# A nanobody on the sheet edge of a UTRA domain

The surface this nanobody covers is a stretch of β-sheet, with a helix and a loop near one end and acidic side chains near the other. It belongs to the target, a UTRA domain-containing protein from Streptomycetaceae.

Target sequence: MHRGVGSRSERDDMHARAADQREAAGLAVAVGSPILALVHRWSDDDGLIEYTESCLPARFTIGYEYTP

Starting nanobody (VHH): DVQLVESGGGLVQAGGSLRLSCAASGFTFSDYYMYWGRQAPGKGREWVSGIKQPVLQLAYASSVKGRFTISRDNAKNTLYLQMNNLKPEDTALYYCVKAENWDFHRSRFNSENDYWGQGTQVTVSS

Co-folded model of the target and the binder:
């Protein structure tokens, strides 16, 4: 469990695309395989804290769960 | 025994570049999320950049995004940090760190459970 000082926000930008040759080799998938390119940004009251890029092949599942 | 040996630090003028290396041994390097942390004089430890596998995930603190590039060569058990456009505020002792755990949604480090090297000093003069 973590707490920063003040409030924290997160943003995900997701784009589906085909893996290029370098990505296919690094992910152990065929060239052209679908991947989810995800950019994650974490911020607090003072601004951006962290920037993350992920290339997710089909064997990965991203789930988001919210409790109303 | 886990060993992490950092190298490549030094004194450089603002705007300059350095490339840090970390030689890892005593564990299956390719299985682990690896990151760079740093500690400036009088400050706490700060997470800088992390990497899971060569391609799967690359993460950067906002203060270094666009200037630093993390990479790894799993065949050589080596982690790298290419640091460009260095600023005086980048002055710190830089640590190679083996993460105990990796969670896709959490790129931040947990220094209490992770294994830290001895560090390599980077000093950026204005």

Nothing here has been assayed, and all structures and effects on binding are model predictions. Residues are numbered sequentially along each chain, with no antibody scheme.

At the start, the binder's CDR2 and adjoining framework lie along a target strand, making backbone hydrogen bonds to target I49, Y51, E53 and C55. CDR3 rests on the sheet alongside. Every swap is in the binder, and each mutant is made from, and compared with, the best design so far.

## CDR3 and CDR2 along the sheet

The first mutant combines F104L and S107V in CDR3, and its predicted binding is far weaker. Binder F104 lies against target L38, S54, L56 and I62, while binder S107 hydrogen-bonds to target E50 and T52. Leucine offers less surface than the ring, and valine has no hydroxyl. The mutant has no reliable pose, and either swap could be responsible.

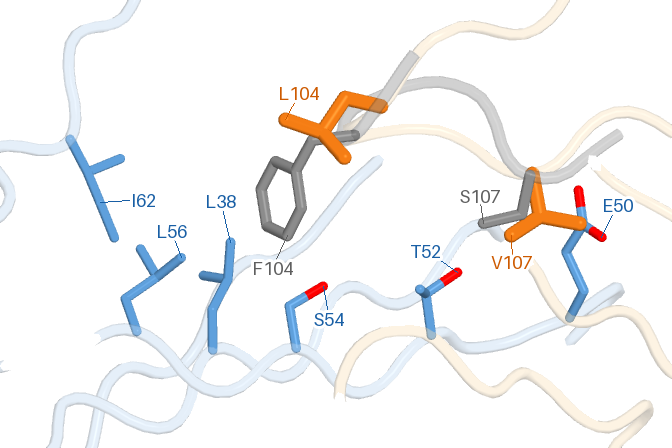
F104L and S107V near target L38, E50, T52 and L56, with old side chains gray, new ones orange and target residues blue. Here and below, any dashes link polar atoms that lie close in one sampled model; the text follows the consensus of the predictions, so the two can differ.

With L56H and A59T in CDR2, computed binding goes down sharply. Binder L56 touches target L27 and F60 and bonds through its backbone to target C55, and binder A59 sits against target T52. Histidine brings polarity to a greasy spot and threonine adds bulk, so either may fit poorly, but the model cannot place this mutant with confidence.

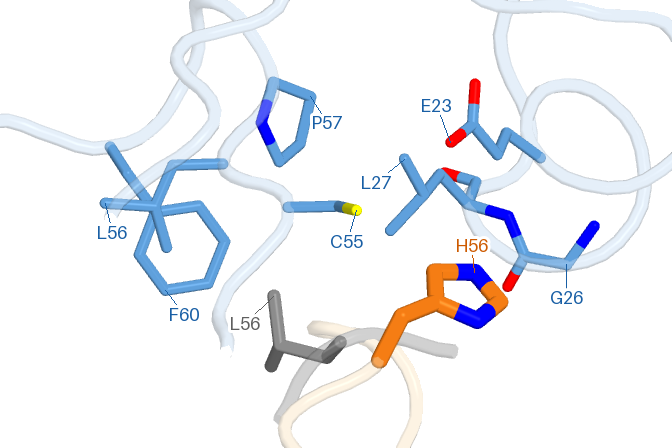
L56H, laid onto the earlier design's pose, near target L27, C55 and F60.

Another CDR2 pair, L56M and Q57Y, is far inferior by the score. Methionine keeps binder position 56 nonpolar but makes it more flexible. Tyrosine replaces the amide of binder Q57, which rests on target T52 and hydrogen-bonds to target S54. No dependable pose emerges, and the two effects cannot be separated.

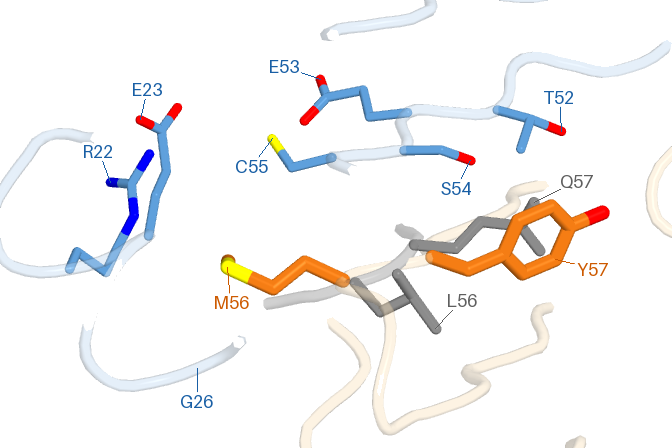
L56M and Q57Y near target E23, G26, T52 and S54.

L58V in CDR2 together with R108Y in CDR3 is expected to reduce affinity greatly. Binder L58 makes a backbone hydrogen bond to target E53, which valine could in principle keep. Binder R108 leans on target W42, close to the like charge of target R8. Tyrosine would remove that repulsion, yet the binder's position becomes uncertain, and the contacts do not explain why.

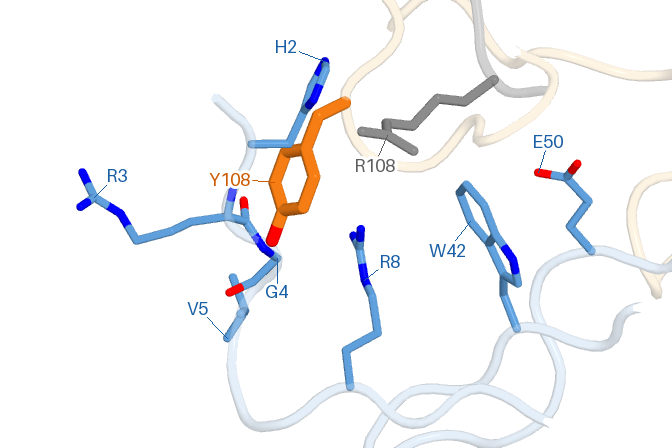
R108Y, laid onto the earlier design's pose, near target R8, W42 and E50.

F104Y alone, in CDR3, gives a large predicted loss. The only addition is a hydroxyl, on the ring that meets target L38, S54, L56 and I62. This mostly nonpolar patch may lack the room or a hydrogen-bond partner for it, although no trustworthy pose is available to check.

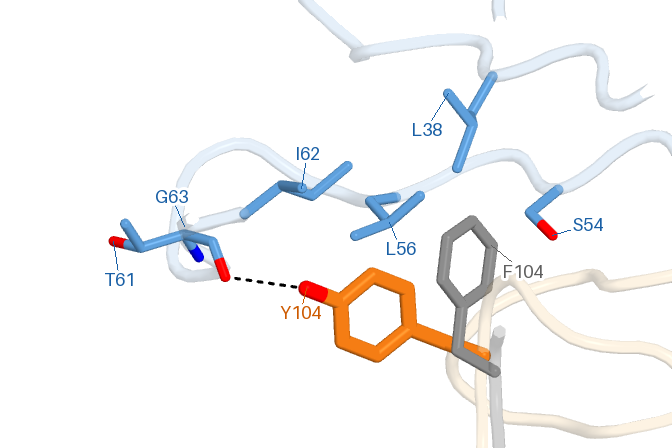
F104Y near target L38, S54, L56 and I62.

For the single CDR2 swap L58F, computed binding also drops steeply. The leucine's contact is its backbone bond to target E53, and the mutant has no settled pose. A bulky ring may hinder the strand pairing even though the bond itself needs no side chain.

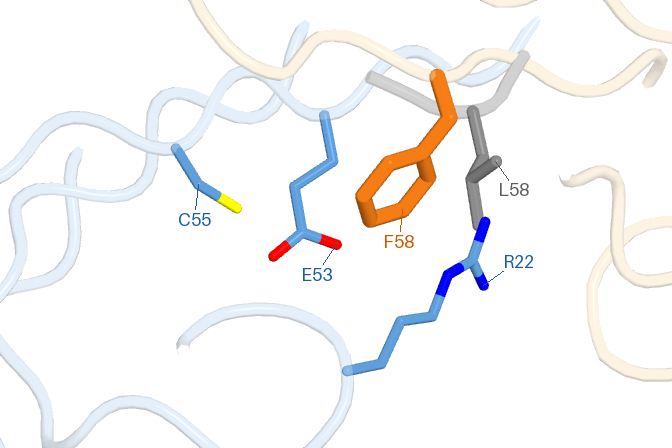
L58F near target R22, E53 and C55.

Combining L58M in CDR2 with F104Y in CDR3 leaves predicted binding much weaker. These swaps fall at the backbone link to target E53 and the patch around target L38, and the pose is again unreliable. Since F104Y causes a large predicted loss by itself, little can be learned about the methionine.

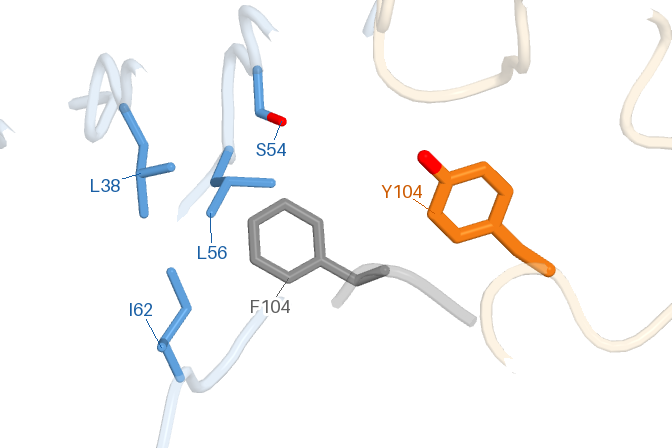
F104Y, laid onto the earlier design's pose, near target L38, S54, L56 and I62.

The CDR3 mutant carrying S107N and R108E is markedly inferior by the score. Asparagine is bulkier than the serine that bonds to target E50 and T52. Glutamate might attract target R8, but it also brings negative charge toward target E50. With no firm pose, both remain possible causes.

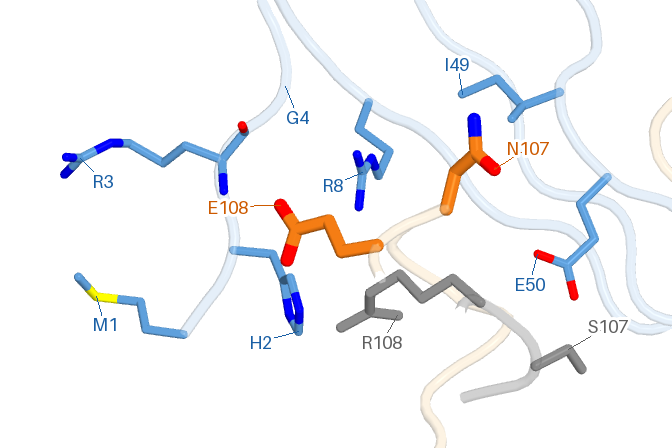
S107N and R108E, laid onto the earlier design's pose, near target R8, I49 and E50.

## The CDR2 tip, between helix and loop

V55F in CDR2, paired with D103G in CDR3, is expected to reduce affinity substantially. Binder V55 touches G26 and L27 of the target helix, while binder D103 has no lasting target contact. The ring could crowd the helix, or glycine could loosen CDR3 next to binder F104. The model finds no convincing pose to distinguish these ideas.

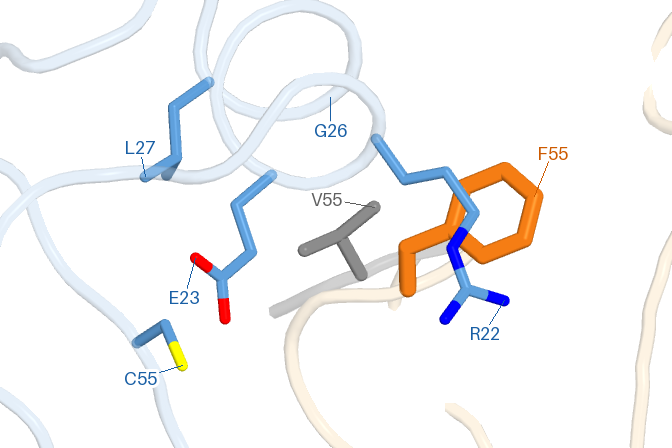
V55F near target E23, G26, L27 and C55.

With P54M in CDR2 and S107P in CDR3, computed binding goes up, and this mutant becomes the best design so far. Binder P54 had no persistent contact, whereas methionine reaches target F60. At binder 107, proline gives up the hydrogen bonds to target E50 and T52 and only grazes T52.

The CDR2 tip also rearranges. Binder V55 leaves target L27 and takes over from binder L56 both the contact with target F60 and the backbone bond to target C55. Binder Q53 gains a hydrogen bond to the backbone of target G26. Removing a proline may free the loop to shift in this way, but this mutant cannot divide the credit between its swaps.

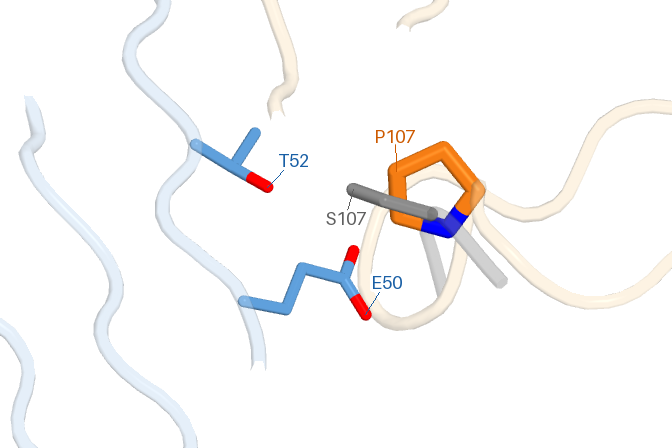
S107P beside target E50 and T52.

On this background, V55F alone makes predicted binding stronger and is carried forward. The CDR2 phenylalanine keeps the valine's backbone bond to target C55 and its contacts with target L56 and F60, and adds target P57. Elsewhere, binder P107 settles against target T52 and binder L56 loses touch with target C55. The broader ring probably covers the nonpolar patch more fully. The earlier predicted loss with V55F may therefore reflect D103G, the different setting of the loop, or both.

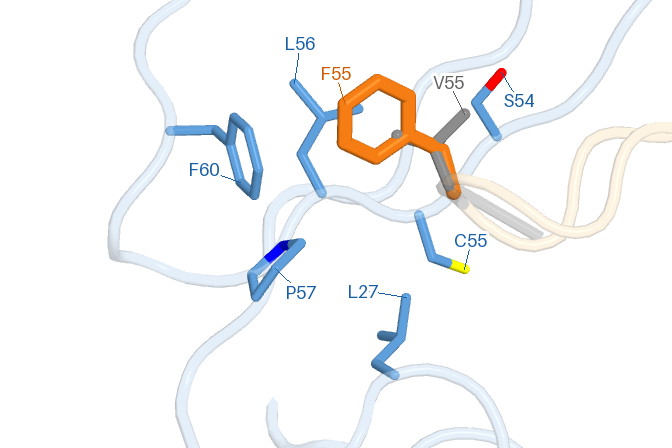
V55F near target C55, L56, P57 and F60.

Q57W, in CDR2, brings a large predicted loss. Tryptophan still rests on target T52, but the glutamine's hydrogen bond to target S54 is gone. Binder F55 also moves from target L56, P57 and F60 to R22, E23 and G26 of the target helix. The lost bond and the added bulk plausibly both unsettle the tip.

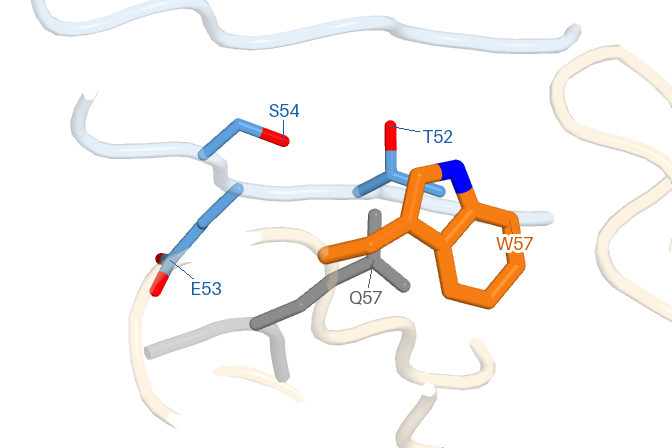
Q57W beside target T52, E53 and S54.

Restoring the CDR2 proline with M54P is inferior by the score. In the best design so far, binder M54 only brushes target F60, and the proline instead touches target G26. Binder F55 again leaves its nonpolar patch for target R22, E23 and G26. Methionine thus seems to matter less for its own contact than for the loop shape it permits.

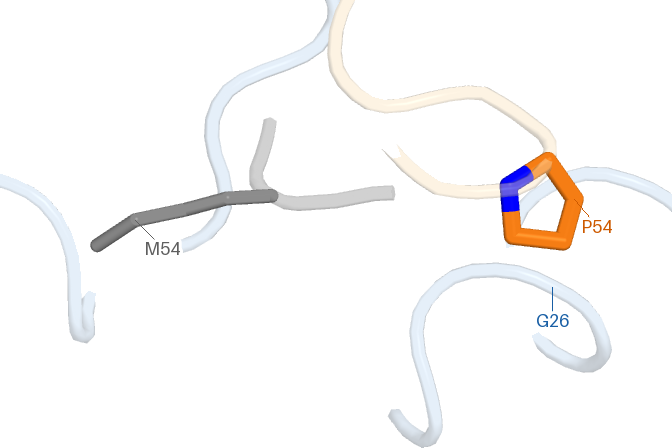
M54P near target G26, with the old binder laid onto the new pose.

## The paired strand and its flanks

When L58F is tested in the reshaped CDR2, predicted binding is far weaker. Binder L58 now has a side-chain contact with target E53 as well as the backbone bond, and phenylalanine retains only the bond. Lost packing may contribute, but the same swap fared badly before that contact appeared, so a poor fit of the ring is the more general inference.

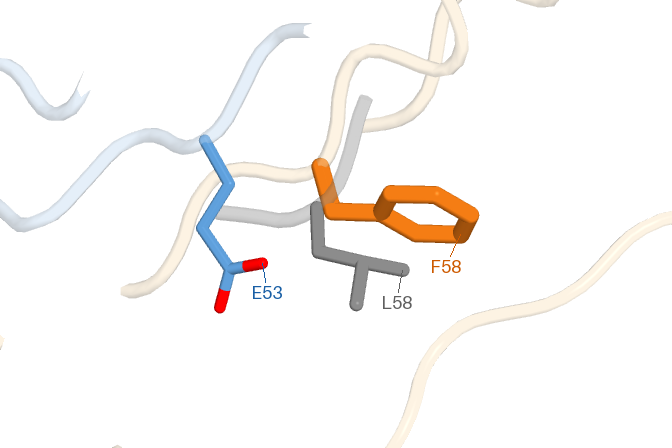
L58F beside target E53.

Reverting CDR3 with P107S sends computed binding down sharply. Proline lies against target T52, whereas serine hydrogen-bonds to target T52 and E50, reaching E50 through its backbone too. However, binder H105 loses its hydrogen bond to target E10, and binder R106 switches its salt bridge from target E50 to E10. Proline's rigidity may hold these neighbours in an arrangement worth more than the serine's bonds.

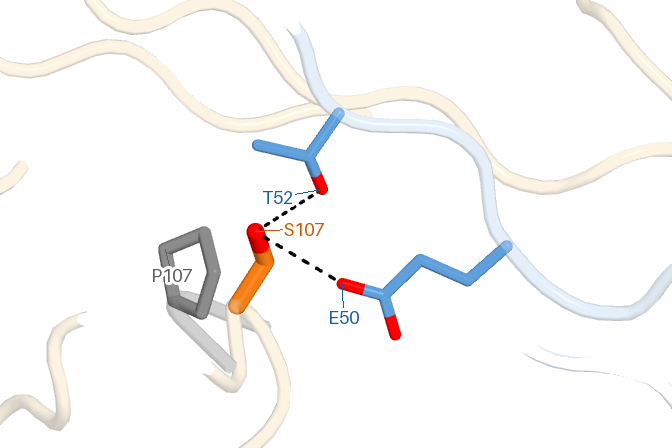
P107S beside target E50 and T52.

The CDR2 swap L56T is expected to reduce affinity heavily. Binder L56 now lies on E23, G26 and L27 of the target helix. Threonine is shorter and more polar and probably cannot cover that surface, though its pose is too uncertain to confirm this.

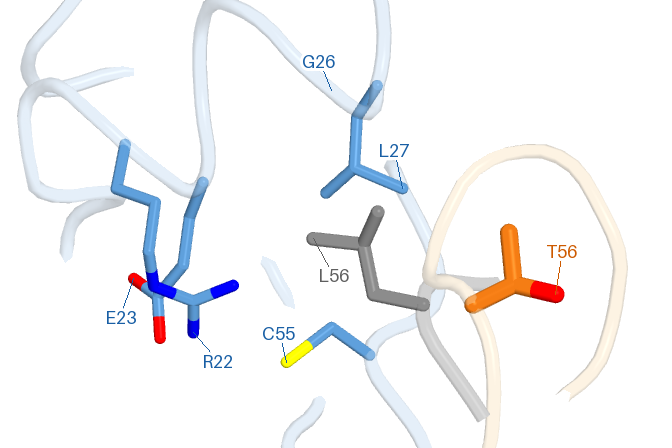
L56T, laid onto the earlier design's pose, near target E23, G26 and L27.

## The interface as a whole

The best design overall carries P54M, V55F and S107P. It is far superior to the start by the score, and its interface is predicted with confidence.

Its sequence: DVQLVESGGGLVQAGGSLRLSCAASGFTFSDYYMYWGRQAPGKGREWVSGIKQMFLQLAYASSVKGRFTISRDNAKNTLYLQMNNLKPEDTALYYCVKAENWDFHRPRFNSENDYWGQGTQVTVSS

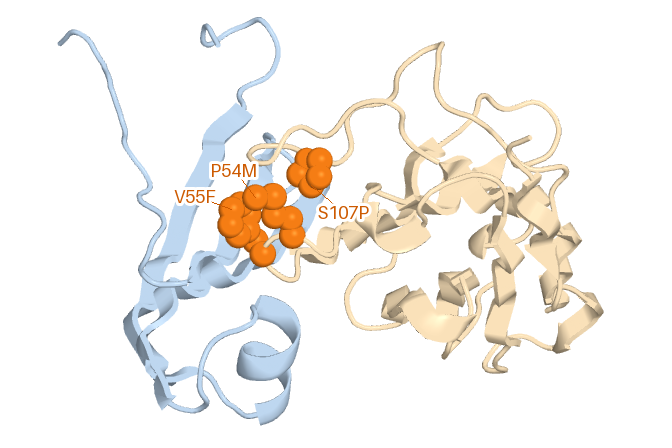
The whole final complex, with the target pale blue, the binder pale orange and the side chains that differ from the start as orange spheres.

The predictions favor a binder that pairs with the target strand, using the backbones of binder F55, L58, Y60 and S62 against target C55, E53, Y51 and I49. At the CDR2 tip, they favor an aromatic ring at binder 55 on target L56, P57 and F60, with methionine rather than proline before it and leucine at binder 56 against the helix. Along the strand, they prefer glutamine at binder 57, bonded to target S54, and leucine at binder 58.

In CDR3, the model favors phenylalanine at binder 104 over target L38, S54 and L56, and proline at binder 107 on target T52. Binder H105 bonds to target E10, and binder R106 and R108 form salt bridges with target E50. Basic side chains suit this acidic region, although none of the three is tested alone.

The predictions argue against a ring hydroxyl at binder 104, tryptophan at 57, phenylalanine at 58, threonine at 56, and a return to proline at 54 or serine at 107. They favor side chains that keep both loops seated, even at the price of a local hydrogen bond.